# Side-chain edits to a minibinder against a bacterial plasmid maintenance system killer protein

The site on the bacterial plasmid maintenance system killer protein poses a mixed chemical problem: a binder must cover tryptophan, proline and leucine side chains while accommodating the hydroxyl and charged groups among them. All structures and outcomes described here were computed, not measured, and real binding may differ.

Target sequence: MEVQYEHKKLKKLCTDEREMKKKRSDIAGKLRLRIKALETAKSVGELSTHDPLGEWHQLSADRDGQWAGKLSGNYRLVIRPHDATEPWNSVTVTVIEIDDYH

Starting 92-residue minibinder: MSEEERERKRRRGLTAFIIGQLLAAVLRAFLRENDGELTEEEQAEFIKLLAEHFEELRRKYGARVEEIDPEAEARAIRERIEALYERIKREQ

Co-folded model of the target and the binder:
Amino acid sequence: MEVQYEHKKLKKLCTDEREMKKKRSDIAGKLRLRIKALETAKSVGELSTHDPLGEWHQLSADRDGQWAGKLSGNYRLVIRPHDATEPWNSVTVTVIEIDDYH
Amino acid sequence: MSEEERERKRRRGLTAFIIGQLLAAVLRAFLRENDGELTEEEQAEFIKLLAEHFEELRRKYGARVEEIDPEAEARAIRERIEALYERIKREQ
Repeated sequence: MEVQYEHKKLKKLCTDEREMKKKRSDIAGKLRLRIKALETAKSVGELSTHDPLGEWHQLSADRDGQWAGKLSGNYRLVIRPHDATEPWNSVTVTVIEIDDYH
Repeated sequence: MSEEERERKRRRGLTAFIIGQLLAAVLRAFLRENDGELTEEEQAEFIKLLAEHFEELRRKYGARVEEIDPEAEARAIRERIEALYERIKREQ
């Protein structure tokens, strides 16, 4: 898919392995796997079978329209699929944040 | 596109996603039950098998995703997982 980033600092963290290991060594391996799945999957709907360990799921309530993939027991990668009506058919996503949801 | 066509497309897309989640959950349960018994390279073989199984379903059913029997496919992927596991253990 096309992967966009909410801001440049986040893009660097998610795409530069040196930055990833320097600042988030606790999740770097999983973060790399989640980002690779976003880049290689054809649509959001394919994330579950491309990256089953990511436990990709839609968020609800105040995060409606956002989706998450697991980074650890305490952190998740939050994305926004660009198709608000049929998010599983989205071919473009924006990575919004790494969320501490414990 | 008509409103009915958009609704059918939405329902088919959601159905396919739910089936993918079900099959992924079957694999996750297996990997959890066998934690520590498989290398990362061996786990990748199971992940590849899952992706292949789902792609076979997409090719077979196309737009007819609502005709997929989720429980039958969960059993089918479980059987394929077990066969691969037996093969890996035999080669050790």

Two binder helices faced the target. The first ran from target Glu86 and Trp88 to Pro52 and Glu55, and the second lay along target Glu46, Thr49, Pro52 and Leu53. Each step made one edit to the baseline, the best design up to that point, and was compared with it.

Step 1. The edit was phenylalanine 17 to arginine, in the first helix, where the ring had rested against target Gly45, Trp67 and Trp88. The design was predicted to bind far more weakly. No reliable bound arrangement emerged, probably because a charged side chain suited this aromatic patch poorly.

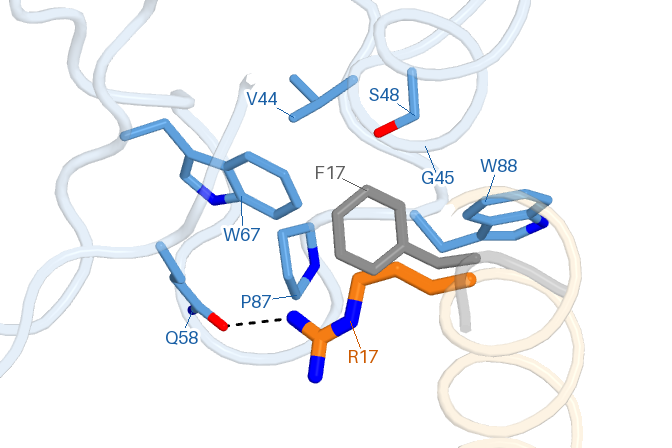
Phenylalanine 17 (old side chain, gray) to arginine (new, orange), with target residues including Gly45, Trp67 and Trp88 in blue. In every panel, a dashed line is a polar contact in that particular model; the text follows the consensus of the predictions, so the two can differ.

Step 2. In the second helix, isoleucine 47 to glutamate replaced a side chain touching target Pro52 and Leu53. The predicted effect was strongly negative, and the binder could not be placed with confidence. Burying a carboxylate against nonpolar residues likely cost hydration with little in return.

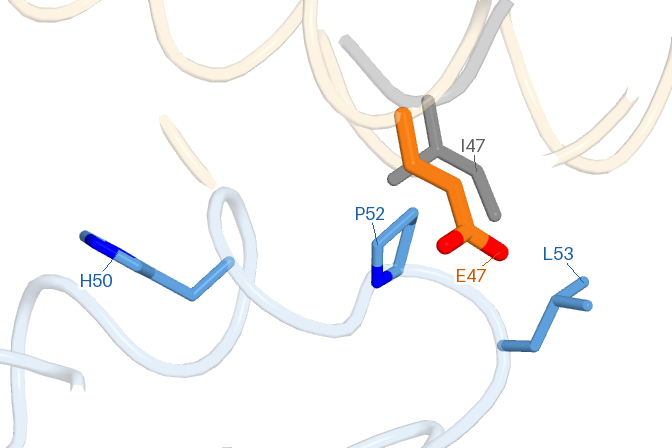
Isoleucine 47 to glutamate, beside target His50, Pro52 and Leu53.

Step 3. Alanine 24 to glutamate altered a first-helix position whose methyl group met target Pro52. The modelled interaction became much weaker. With no dependable complex to inspect, either the added bulk or the charge could have been responsible.

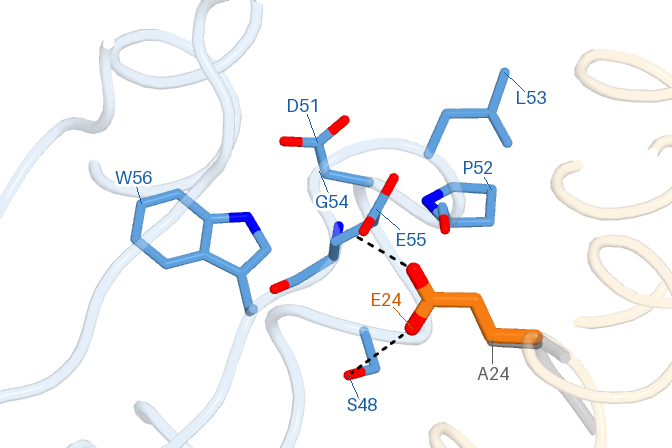
Alanine 24 to glutamate, near target Ser48, Asp51, Pro52 and Glu55.

Step 4. Arginine 28 to lysine changed a first-helix residue that hydrogen-bonded to the backbone of target Pro52 and lay against Pro52 and Glu55. Predicted binding weakened. Lysine only grazed target Pro52, Leu53 and Glu55, although binder Leu31 gained contact with Leu53. Positive charge alone apparently could not replace arginine's reach and hydrogen bonding.

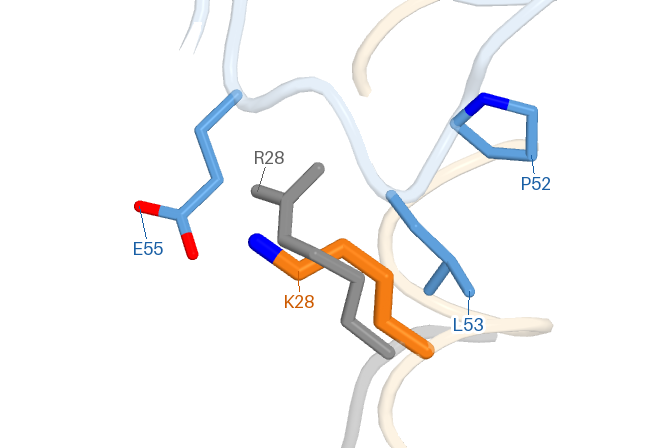
Arginine 28 to lysine, with target Pro52, Leu53 and Glu55.

Step 5. Phenylalanine 54 to leucine exchanged a second-helix ring that sat against target Thr49. The predicted effect was negative. Leucine still touched Thr49, and binder Gln21 gained a hydrogen bond to target Ser48. However, binder Ala24 and Leu50 lost contact with target Pro52, binder Arg58 lost its salt bridge to target Glu46, and binder Arg32 approached the like-charged target Lys70. The flat ring may have helped seat both helices.

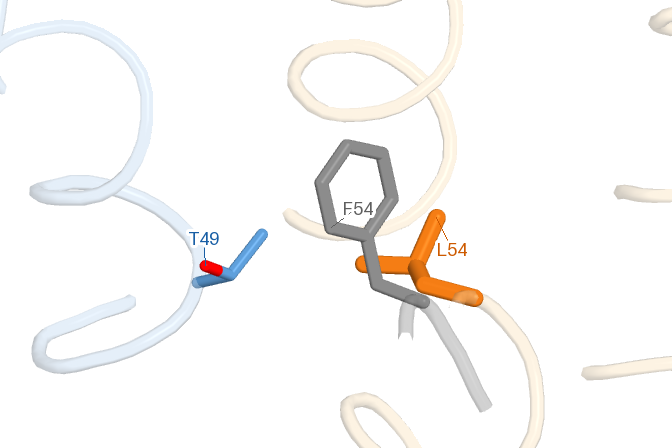
Phenylalanine 54 to leucine, beside target Thr49.

Step 6. Alanine 24 to methionine lengthened the side chain facing target Pro52. This variant was predicted to bind much more weakly and had no well-defined placement. Because methionine is uncharged, the result pointed to limited space.

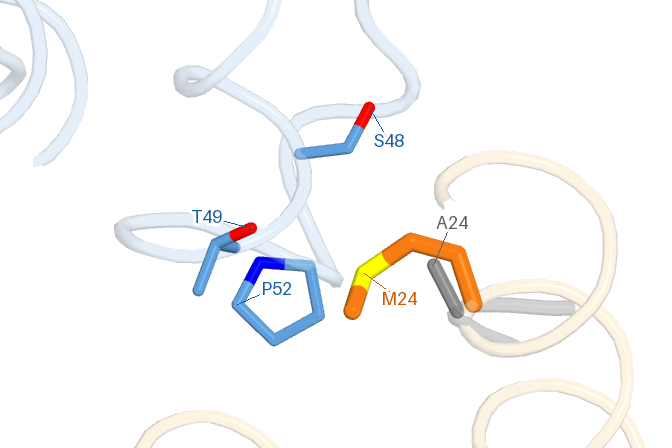
Alanine 24 to methionine, with target Ser48, Thr49 and Pro52.

Step 7. Phenylalanine 54 to histidine again changed the residue lying on target Thr49. The modelled interaction grew stronger, and this design became the baseline. Histidine kept the Thr49 contact, while binder Arg28 stopped packing against target Pro52. Unlike leucine, histidine retains a flat ring, and its polar nitrogens may suit a neighboring threonine hydroxyl better than phenylalanine's hydrocarbon does.

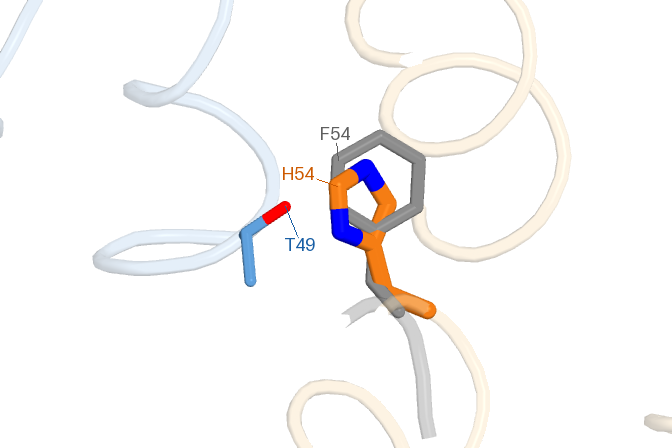
Phenylalanine 54 to histidine, beside target Thr49.

Step 8. Leucine 14 to glutamate edited a first-helix contact with target Trp88. The design was predicted to bind more weakly. Glutamate still touched Trp88, binder Lys9 gained a backbone hydrogen bond with target Asn89, and binder Glu40 formed a salt bridge with target Arg32. These gains apparently did not offset the loss of a hydrophobic partner for the indole ring.

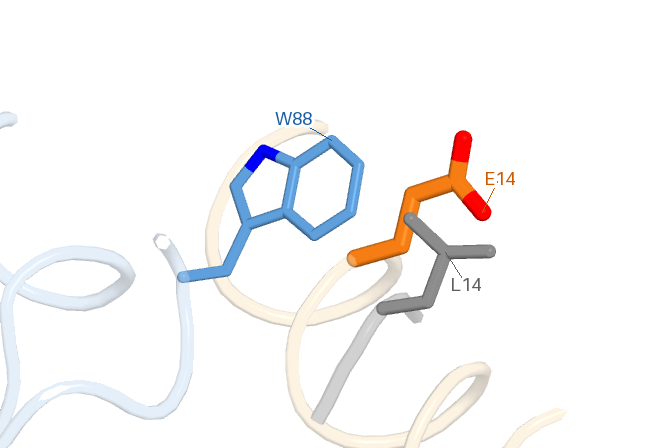
Leucine 14 to glutamate, next to target Trp88.

Step 9. Alanine 24 to isoleucine put a branched hydrocarbon in place of the methyl group on target Pro52. The predicted effect was sharply negative, leaving the bound geometry uncertain. As with methionine, crowding seemed to outweigh any benefit of added hydrophobic surface.

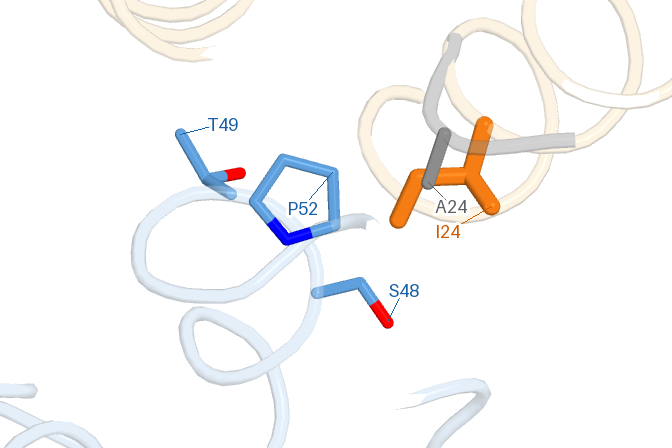
Alanine 24 to isoleucine, near target Ser48, Thr49 and Pro52.

Step 10. Glycine 20 to serine added a side chain where the first helix had only brushed target Ser48 and Thr49. The design was predicted to bind more tightly, and Ser20 joined His54 in the baseline. Serine hydrogen-bonded to the backbone of target Gly45, Ser48 and Thr49 and to the Thr49 side chain. Binder Ala24 gained contact with target Ser48, while binder Gln21 lost a hydrogen bond to the target Trp56 backbone. The hydroxyl probably filled a small polar gap.

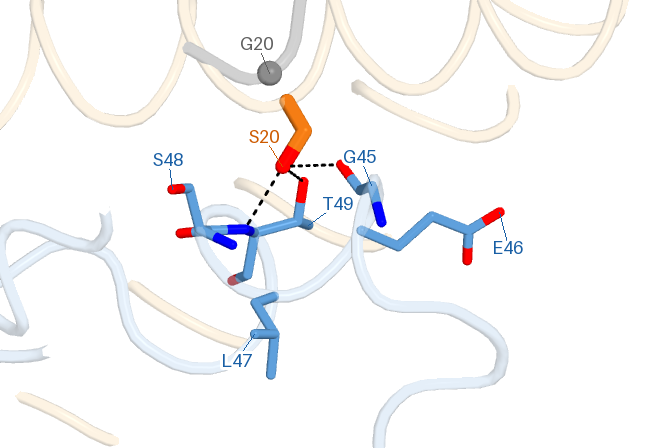
Glycine 20 to serine, along target Gly45 through Thr49.

Step 11. Serine 20 to glutamate replaced the residue bonded to target Gly45, Ser48 and Thr49. The modelled interaction weakened greatly, and no trustworthy complex was obtained. Glutamate was probably too long for the gap, and its carboxylate cannot donate hydrogen bonds to backbone carbonyls.

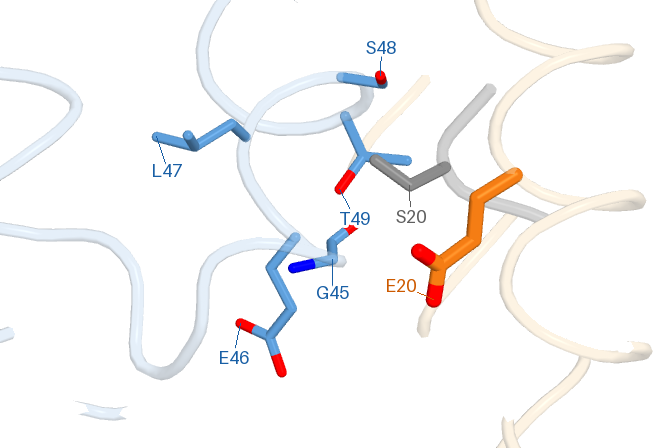
Serine 20 to glutamate, along target Gly45 through Thr49.

Step 12. Alanine 24 to tyrosine introduced a ring where alanine now touched both target Ser48 and Pro52. Binding was predicted to be far weaker, again without a reliable placement. Charged, flexible, branched and aromatic replacements had all fared alike, suggesting that size was the common obstacle.

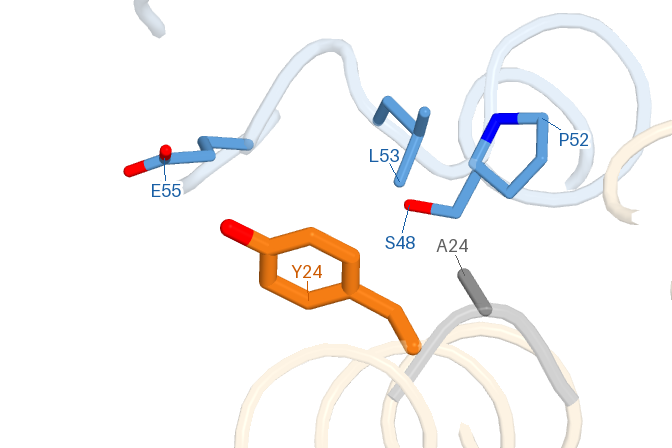
Alanine 24 to tyrosine, with target Ser48, Pro52, Leu53 and Glu55.

Step 13. Arginine 28 to isoleucine changed a residue that, in this baseline, bonded to the target Pro52 backbone and touched Leu53 and Glu55. The predicted effect was negative. Isoleucine kept only the Glu55 contact, and binder Ala24 parted from target Ser48. Binder Arg32 gained a salt bridge with target Glu55 but also neared the positive target Lys70. As with lysine, the missing backbone hydrogen bond was a plausible cause.

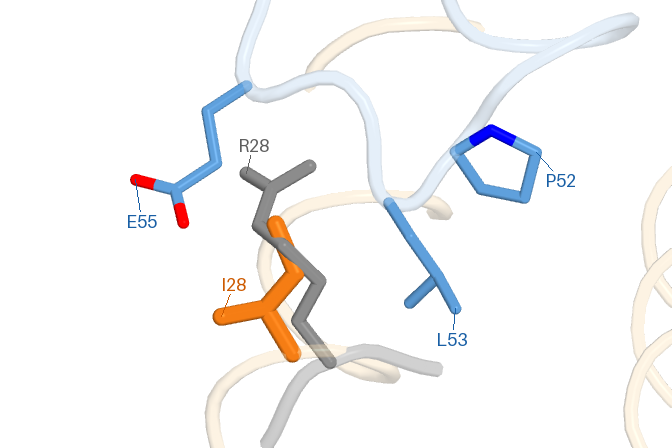
Arginine 28 to isoleucine, beside target Pro52, Leu53 and Glu55.

Step 14. Isoleucine 47 to proline altered a side chain that by now lay against target His50 and Pro52. The modelled interaction got weaker. Proline retained only the Pro52 contact, and binder Gln43 lost touch with target Leu53. Lacking a backbone amide hydrogen, proline may also have distorted the second helix.

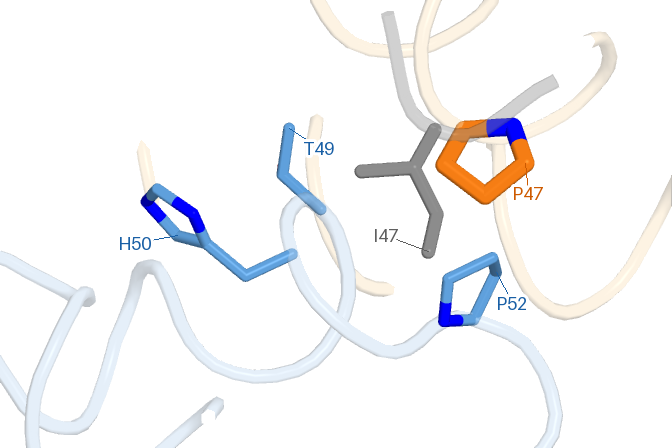
Isoleucine 47 to proline, with target Thr49, His50 and Pro52.

Step 15. Isoleucine 47 to valine trimmed one carbon from the side chain meeting target His50 and Pro52. The predicted effect was positive, and the edit was carried forward. Valine preserved both contacts, and binder Ser20 gained contact with target Glu46. The shorter branched side chain may have let the binder settle closer.

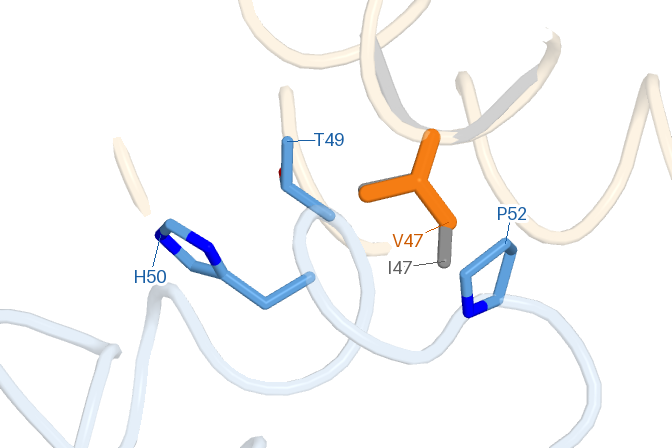
Isoleucine 47 to valine, with target Thr49, His50 and Pro52.

Step 16. Valine 47 to alanine further shortened the residue on target His50 and Pro52. This design was predicted to bind more weakly. Alanine scarcely reached target Thr49, His50 and Pro52, and binder Ala16 and Ser20 lost contact with target Glu46, although binder Leu31 met target Leu53. A methyl group was probably too small to fill the space.

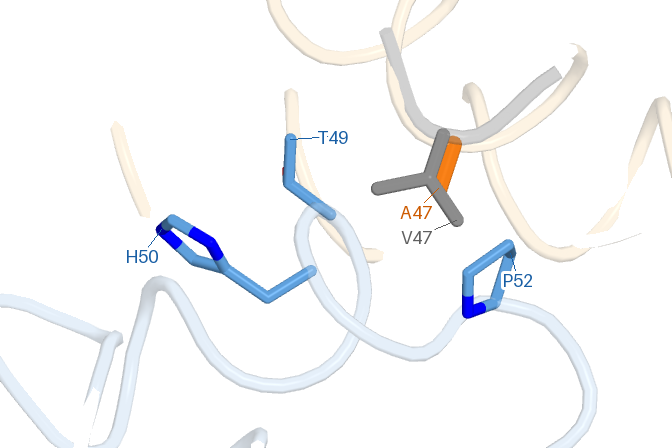
Valine 47 to alanine, with target Thr49, His50 and Pro52.

Step 17. Phenylalanine 17 to tryptophan enlarged the ring lying among target Gly45, Trp67 and Trp88. The modelled interaction became far weaker. Tryptophan kept Gly45 and Trp67 but touched target Trp56 instead of Trp88. Binder Gln21, Leu27 and Arg28 gained contacts with target Trp56, Leu53 and Glu55, respectively. Meanwhile, binder Ala16 and Ser20 left target Glu46, and Ser20 lost its bond to the target Gly45 backbone. The larger ring seemingly shifted the first helix.

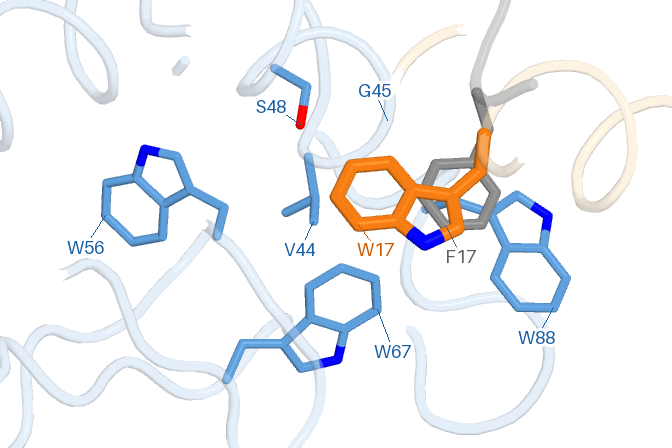
Phenylalanine 17 to tryptophan, among target Gly45, Trp56, Trp67 and Trp88.

The best design came from step 15 and combined phenylalanine 54 to histidine, glycine 20 to serine and isoleucine 47 to valine. It was predicted to bind far more tightly than the starting design. Its interface was modelled with confidence and included a hydrogen bond between binder His54 and target Thr49.

Final sequence: MSEEERERKRRRGLTAFIISQLLAAVLRAFLRENDGELTEEEQAEFVKLLAEHHEELRRKYGARVEEIDPEAEARAIRERIEALYERIKREQ

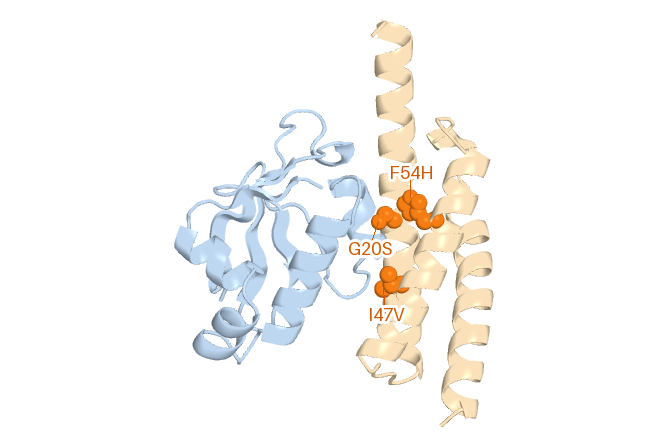
The final complex, with the target in pale blue, the binder in pale orange and the side chains that differ from the start as orange spheres.

Overall, the predictions favored a close fit along the target stretch from Gly45 to Leu53, together with nonpolar cover for target Trp67 and Trp88. On the binder's first helix, this meant a hydrophobic leucine at 14, a phenylalanine-sized ring at 17, a small hydrogen-bonding serine at 20, a compact alanine at 24 and an arginine at 28 to reach the target Pro52 backbone. On the second helix, they favored a short, branched valine at 47 and a flat, polar histidine at 54. They disfavored glutamate at 14, 20 or 47, arginine or tryptophan at 17, every larger residue tried at 24, lysine or isoleucine at 28, proline or alanine at 47, and leucine at 54.